# Side-chain changes in a minibinder against a GNAT family acetyltransferase

A tryptophan sits in a loop near the C-terminus of the target, a GNAT family N-acetyltransferase from Actinomycetes. Several side chains of the starting design, a helical minibinder of 68 residues, gathered around it. All structures and outcomes described here were computed, and no affinity was measured.

Target sequence: MEITRIRKGSTEDIPVILGLLDGAVDWLVSQGRTRQWGTQHWSQRPRAAEVVHRLVKAGDPWIAEIDGFPAGTLTLSEGPGDYIAPLDEPERYIHLLAADHRFTGRGVGSALLAHAAEETRRAGFSLLRVDCYAGDDGKLVAYYERSGFTRTEAFTYGEDRWPGQVLARRV

Starting binder: EDFESDEEFFEWFVRKYGEDDEFFRFLLRQFMEEIGRNREDLRAFQRFIKNNENGYEYFLKFFLWFFF

The predicted pose of the binder on its target:
């Protein structure tokens, strides 16, 4: 079960994408062994569905699969969220990167990031960017660096000093 | 405009977004425990969410980062 296929998604894949987010919750529940959980997943929350719908509709979603089972996703768009300054250079930007924890160690996240770089080049762009949390000694930043991204200028999310890092990959 | 306690932020968040159930409370508490290893980061998160009209979307984004 080590074959990974990455396919173009659409708004019709929003239930699949929400299901991937549910998988992260299922993993957390299994770790905590809670008895109070019902069937209330991300997929059953109107606010979460609205966020995913808006991001997917505004971009190009991609679905990674292992033997036909959804294993991860990301959405490529034209730029960052509201608090990050846009660039004059045309770019692709990663949003909504998620991977099913049940496939940990299968390289799903790395495959999605490599695919995003290939699609960025194929679509005629030279620049692919992403932003992430920059705390915890830069652990997530290092993950992106291992995938060929380079730090740009550090920043905080808003004036409240929530630490962030924008990373870029030339393709 | 800091919250007086983590619990005050927690209850404000669930009221603001109508997410008053055991499942959501578990998710938010797990996230706050993870970033709460750095108290300054947890306070910054609370202020950012309070001052941002898209707080729910950013919480979802940050949640996915920590459990990615």
């Amino acid at each position: 079960m080590e074959i990974t296929r990455i396919r173009k998604g659409s708004t019709e894949d929003i239930p699949v994408i929400l299901g991937l987010l549910d998988g992260a919750v299922d993993w957390l529940v299994s770790q905590g062994r809670t008895r109070q959980w019902g069937t209330q997943h991300w997929s059953q929350r109107p606010r979460a569905a609205e966020v995913v719908h808006r991001l997917v509709k505004a971009g190009d979603p991609w679905i990674a699969e292992i033997d036909g089972f959804p294993a991860g996703t990301l959405t490529l768009s034209e730029g960052p969220g509201d608090y990050i300054a846009p660039l004059d250079e045309p770019e692709r930007y990663i949003h909504l990167l998620a991977a099913d924890h049940r496939f940990t160690g299968r390289g799903v996240g790395s495959a999605l990031l490599a695919h995003a770089a290939e699609e960025t080049r194929r679509a005629g762009f030279s620049l692919l960017r992403v932003d992430c949390y920059a705390g915890d000694d830069g652990k997530l930043v290092a993950y992106y660096e291992r995938s060929g991204f380079t730090r740009t200028e550090a920043f905080t999310y808003g004036e409240d000093r929530w630490p962030g890092q924008v990373l870029a990959r030339r393709v | 405009e800091d919250f007086e306690s983590d619990e005050e932020f927690f209850e404000w968040f669930v009221r603001k977004y109508g997410e008053d159930d055991e499942f959501f409370r578990f998710l938010l508490r797990q996230f706050m425990e993870e970033i709460g290893r750095n108290r300054e980061d947890l306070r910054a998160f609370q202020r950012f969410i309070k001052n941002n009209e898209n707080g729910y979307e950013y919480f979802l984004k940050f949640f996915l980062w920590f459990f990615f």

The binder's fourth helix ran from the target's Arg47 and Trp42 to Tyr133 and Trp162, flanked by its second and third helices. Each design was made from, and compared with, the best so far, called the incumbent. Changed residues always belong to the binder, and their contact partners to the target.

## 1. Tyrosine 58 to glutamine

In the fourth helix, Tyr58 rested against the target's Tyr83. With glutamine there, the design ranked worse and was discarded. Gln58 still reached Tyr83, but a polar amide was probably a poorer partner for that ring than a more hydrophobic side chain.

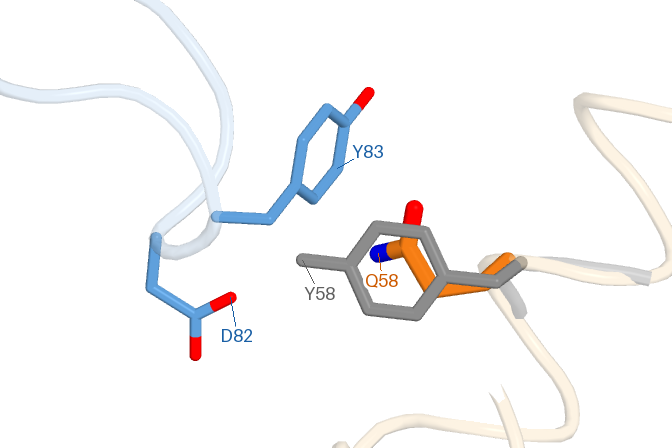
Tyrosine 58 to glutamine beside the target's Asp82 and Tyr83, with the old side chain gray, the new one orange and target residues blue. Here and below, any dashes link polar atoms that lie close in one sampled model; some don't hold up in repeat predictions, and the text doesn't count them.

## 2. Tyrosine 17 to asparagine

Tyr17, in the first helix, lay against the target's Arg47 and made a backbone hydrogen bond with it. Asparagine left computed binding about level, and the incumbent stayed. The backbone bond survived, and a further hydrogen bond to Arg47 may have offset the lost ring contact.

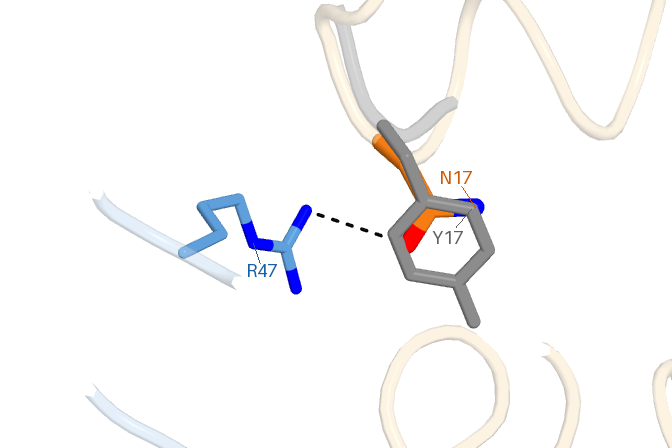
Tyrosine 17 to asparagine, with the target's Arg47.

## 3. Aspartate 41 to proline

From the third helix, Asp41 hydrogen-bonded to the target's Tyr133 and touched Trp162 and Pro163. The proline design was inferior by the score and was dropped. Pro41 retained only the Pro163 contact. Its side chain cannot form hydrogen bonds, and it may also have strained the helix.

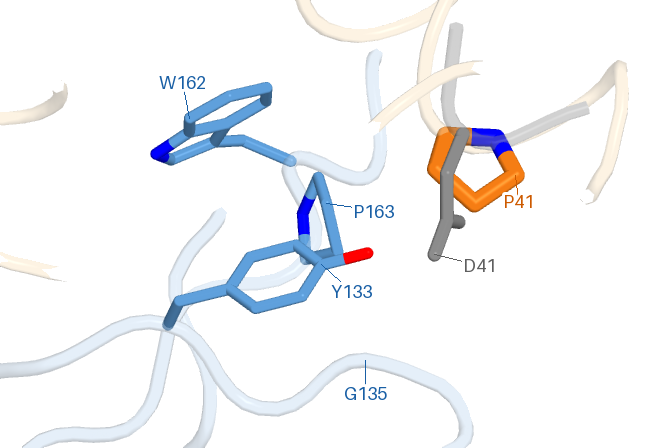
Aspartate 41 to proline near the target's Tyr133, Trp162 and Pro163.

## 4. Phenylalanine 23 to leucine, phenylalanine 26 to isoleucine and phenylalanine 59 to tyrosine

In the second helix, Phe23 contacted the target's Val25, Trp37, Gln40 and His41, and Phe26 contacted Leu28 and Trp37. Phe59, in the fourth, met Trp42. Predicted affinity was lower after the combined changes, so none was kept. Leu23 reached only Gln40, Ile26 merely grazed Trp37, and Tyr59 had no lasting partner. Thinner hydrophobic packing was a plausible cause, although no single change could be blamed.

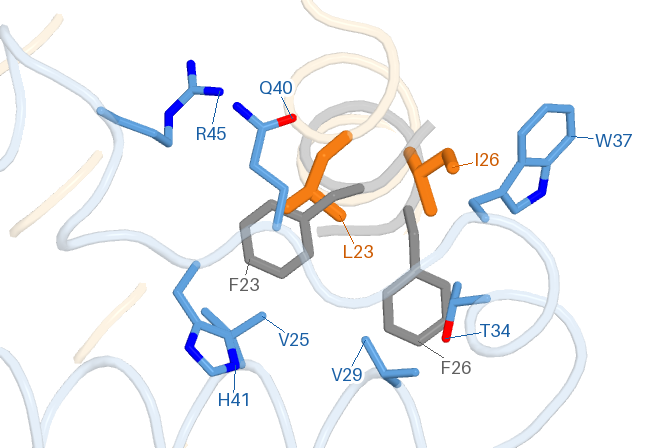
Phenylalanine 23 to leucine and phenylalanine 26 to isoleucine, with the target's Val25, Trp37, Gln40 and His41.

## 5. Phenylalanine 68 to serine

The C-terminal Phe68 nestled against the target's Leu97, Ala98 and Tyr143. Serine ranked much the same and was not adopted. Ser68 touched only Ala98, suggesting that the terminal ring contributed little despite its hydrophobic surroundings.

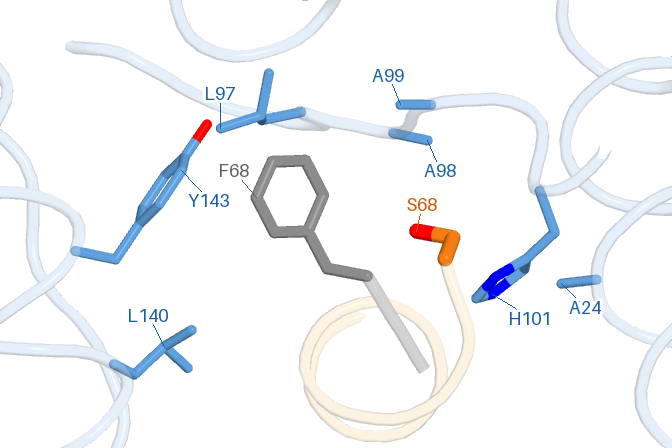
Phenylalanine 68 to serine beside the target's Leu97, Ala98 and Tyr143.

## 6. Tryptophan 65 to methionine

Late in the fourth helix, Trp65 contacted the target's Cys132, Tyr133, Leu140 and Tyr157. Methionine made no appreciable difference to predicted affinity, and the incumbent stood. Met65 kept Cys132 and Leu140 but gave up the tyrosines, so the bulk of the indole appeared dispensable.

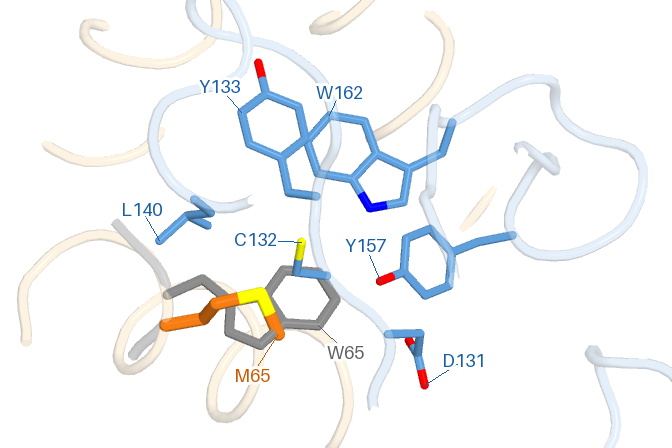
Tryptophan 65 to methionine among the target's Cys132, Tyr133, Leu140 and Tyr157.

## 7. Leucine 60 to alanine

Leu60, midway along the fourth helix, lay against the target's Trp42 and Val51. Computed binding went down with alanine, and leucine was retained. Ala60 touched Trp42 but fell short of Val51, probably leaving a hydrophobic space underfilled. The binder's Tyr17 also lost its backbone bond with Arg47.

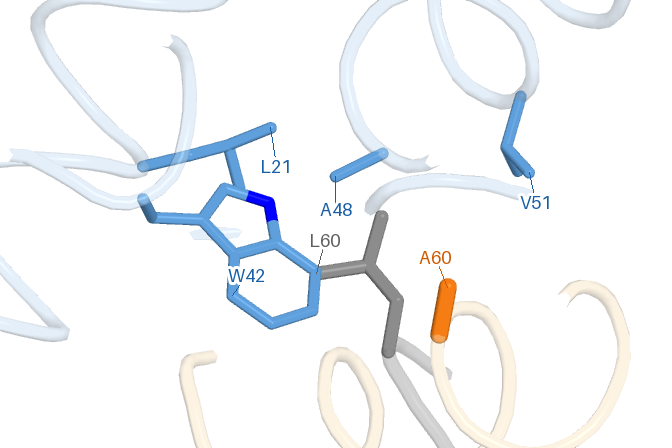
Leucine 60 to alanine, with the target's Leu21, Trp42, Ala48 and Val51.

## 8. Lysine 16 to alanine

Lys16, in the first helix, only brushed the target's Arg47. The alanine design was on a par with the incumbent and did not replace it. Ala16 was equally peripheral, consistent with a position that played little part in the interface.

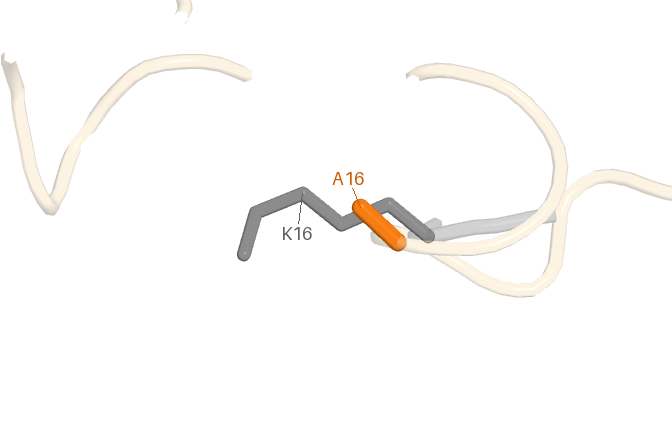
Lysine 16 to alanine, with no target residue near enough to be drawn.

## 9. Phenylalanine 48 to glycine, tyrosine 56 to arginine and phenylalanine 63 to tryptophan

Phe48, in the third helix, touched the target's Tyr157 and Gly158. In the fourth, Tyr56 met Arg47 and Ala48, while Phe63 met Leu28 and Trp42. This combination ranked worse and was set aside. The binder shifted on the target: Gly48 made no stable contact, Arg56 brought positive charge close to Arg47, and Trp63 added Val25 to its partners. Lost packing and charge repulsion were both possible causes, but the changes were not tested separately.

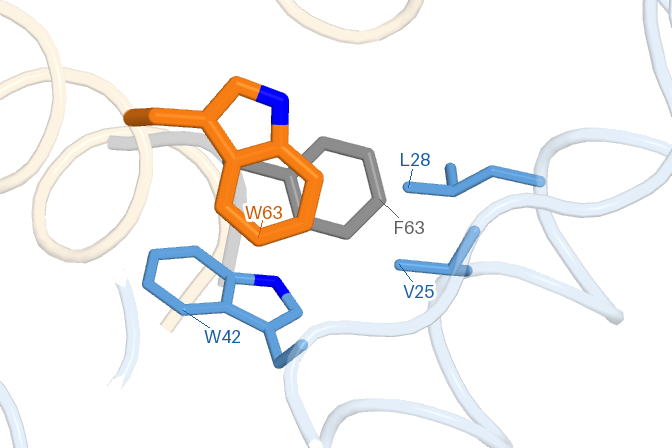
Phenylalanine 63 to tryptophan beside the target's Val25, Leu28 and Trp42.

## 10. Phenylalanine 62 to histidine

Phe62, in the fourth helix, leaned on the target's Trp162. Histidine gave a lower predicted affinity and was rejected. His62 left Trp162 and scarcely reached Tyr133, and the salt bridge from the binder's Lys61 to the target's Asp131 disappeared. The smaller, more polar ring seemed a poor fit for this aromatic patch.

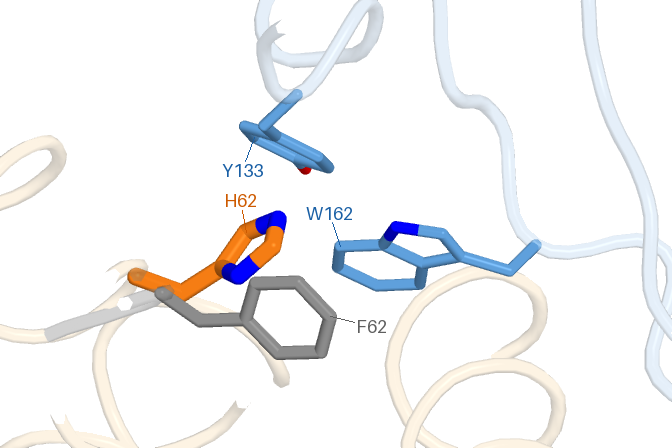
Phenylalanine 62 to histidine near the target's Tyr133 and Trp162.

## 11. Leucine 27 to isoleucine

From the second helix, Leu27 contacted the target's Val25 and Trp42. The ranking hardly moved with isoleucine, so leucine remained. Ile27 had the same partners, suggesting that either branching pattern could supply the hydrophobic surface.

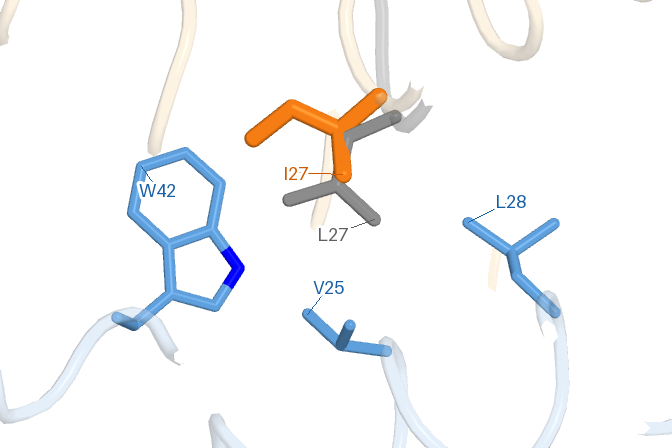
Leucine 27 to isoleucine, with the target's Val25, Leu28 and Trp42.

## 12. Phenylalanine 23 to glycine

Phe23, which lay among the target's Val25, Trp37, Gln40 and His41, was here changed alone. The glycine design was superior by the score and became the incumbent. Gly23 only skimmed Thr39, Gln40 and Arg45, while the binder's Ile35 gained a contact with Tyr133. The contacts did not readily explain the gain, though removing the ring may have relieved crowding against the target's loop.

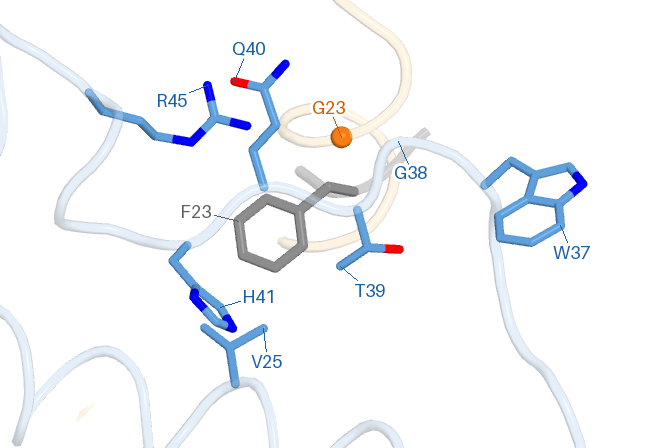
Phenylalanine 23 to glycine near the target's Val25, Trp37, Thr39, Gln40, His41 and Arg45.

## 13. Tryptophan 65 to glutamine

In the new incumbent, Trp65 touched the target's Asp131, Cys132, Tyr133 and Leu140. Computed binding went up with glutamine, and the change was carried forward. Like methionine earlier, Gln65 kept Cys132 and Leu140, but it also hydrogen-bonded to the backbone of Asp131 and Tyr133. An amide can both donate and accept hydrogen bonds, which probably suited this strand better than hydrophobic bulk alone.

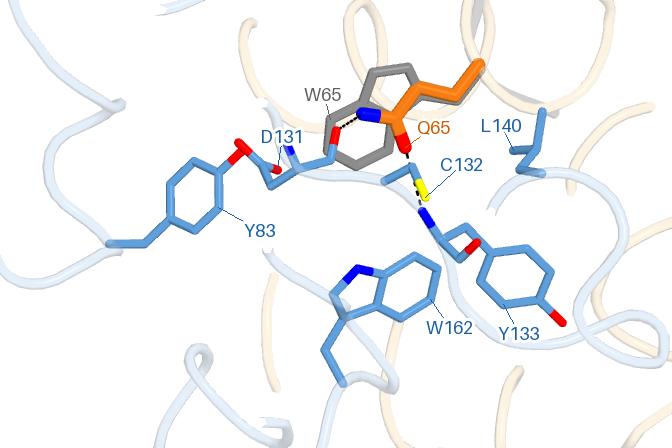
Tryptophan 65 to glutamine beside the target's Asp131, Cys132, Tyr133 and Leu140.

## 14. Tyrosine 58 to leucine, leucine 60 to phenylalanine and phenylalanine 62 to tyrosine

These changes all fell in the fourth helix. Tyr58 touched the target's Tyr83 and by now hydrogen-bonded to Asp82, Leu60 met Trp42, Ala48 and Val51, and Phe62 met Trp162. The design ranked better and took over as incumbent with all three changes.

Leu58 lost the hydrogen bond but kept a nonpolar contact with Tyr83. Phe60 extended its position's reach to Leu21 and Val52, and Tyr62 lay against Tyr133 and Trp162, hydrogen-bonding to the latter. Fuller packing and the new bond may each have helped, but their shares could not be separated.

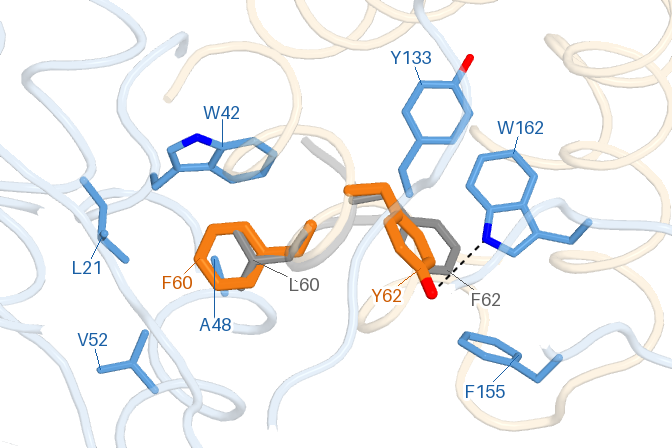
Leucine 60 to phenylalanine and phenylalanine 62 to tyrosine, with the target's Leu21, Trp42, Ala48, Val52, Tyr133 and Trp162.

## 15. Asparagine 51 to arginine

Asn51, in the third helix, hydrogen-bonded to the target's Asp160. Predicted affinity was essentially unchanged with arginine, and asparagine was kept. Arg51 formed salt bridges with Glu159 and Asp160, but the binder's Arg47 now lay near the target's Arg161. That repulsion, or the modest value of salt bridges on an exposed loop, may have limited any benefit.

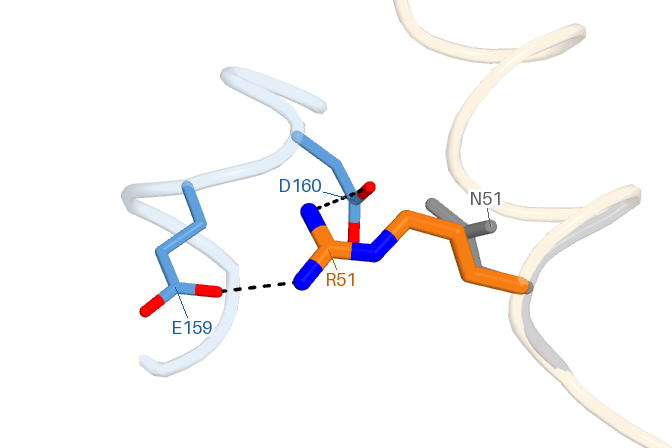
Asparagine 51 to arginine beside the target's Glu159 and Asp160.

## 16. Glutamate 22 to serine, glycine 23 to asparagine and tyrosine 62 to tryptophan

In the second helix, Glu22 grazed the target's Gln36, and Gly23 lightly touched Gln36, Thr39, Gln40 and Arg45. Tyr62 held its contacts with Tyr133 and Trp162. The design was far inferior by the score, and the incumbent was retained.

Ser22 met Gly38, while Asn23 hydrogen-bonded to the target's Asp22 and touched Val25. Trp62 exchanged the hydrogen bond to Trp162 for one to Asp131 and spread across Cys132, Tyr133, Phe155 and Trp162 to Gly164. Meanwhile, the binder's Glu19 and Phe24 both lost Arg45. Added bulk at position 23 or 62 may have disturbed the fit, though no change was isolated.

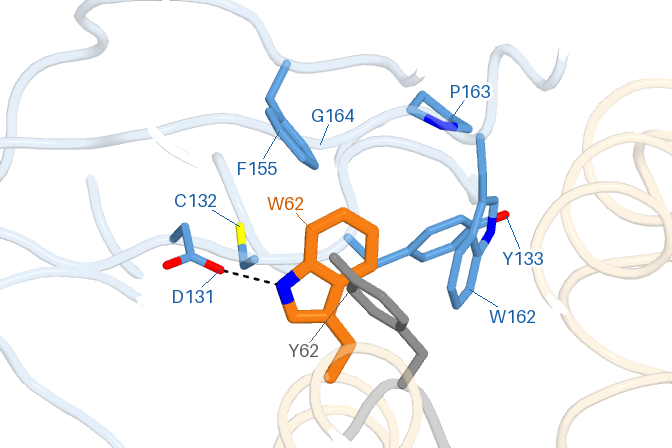
Tyrosine 62 to tryptophan among the target's Asp131, Cys132, Tyr133, Phe155 and Trp162.

## The resulting binder

Design 14 was the best overall. It carried Gly23, Leu58, Phe60, Tyr62 and Gln65, ranked far better than the starting design, and had a confidently predicted interface.

Final binder: EDFESDEEFFEWFVRKYGEDDEGFRFLLRQFMEEIGRNREDLRAFQRFIKNNENGYELFFKYFLQFFF

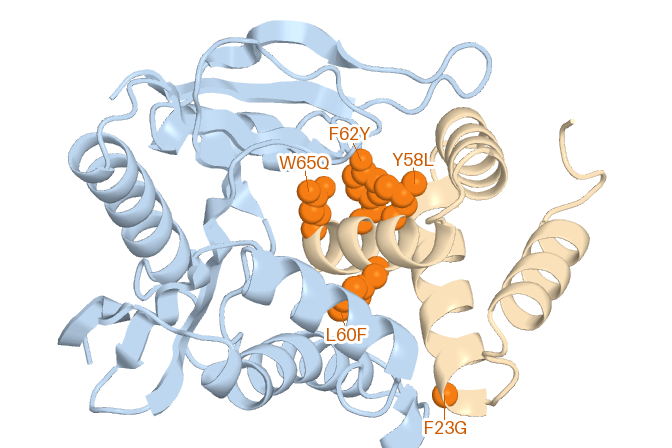
The whole final complex, with the target pale blue, the binder pale orange and side chains that differ from the start as orange spheres.

## What the predictions favored

The binder's fourth helix carried much of the modelled interface. The predictions favored a large hydrophobic residue at position 60, facing the target's Leu21, Trp42 and Val51, and a nonpolar surface at 58 against Tyr83. At 62 they favored phenylalanine or tyrosine against Trp162, and at 65 a glutamine bonding to the backbone of Asp131 and Tyr133. Elsewhere, glycine was preferred at 23 and aspartate at 41, where it bonded to Tyr133. Positions 16, 17, 27, 51 and 68 tolerated the changes tried.

The predictions argued against proline at 41, glutamine at 58, alanine at 60 and histidine at 62. Evidence from combined changes alone also counseled caution over tryptophan at 62, arginine at 56 near the target's Arg47, and removing the rings at 26 and 48. Overall, they favored filling the target's hydrophobic patch and satisfying its available backbone groups over simply adding contacts.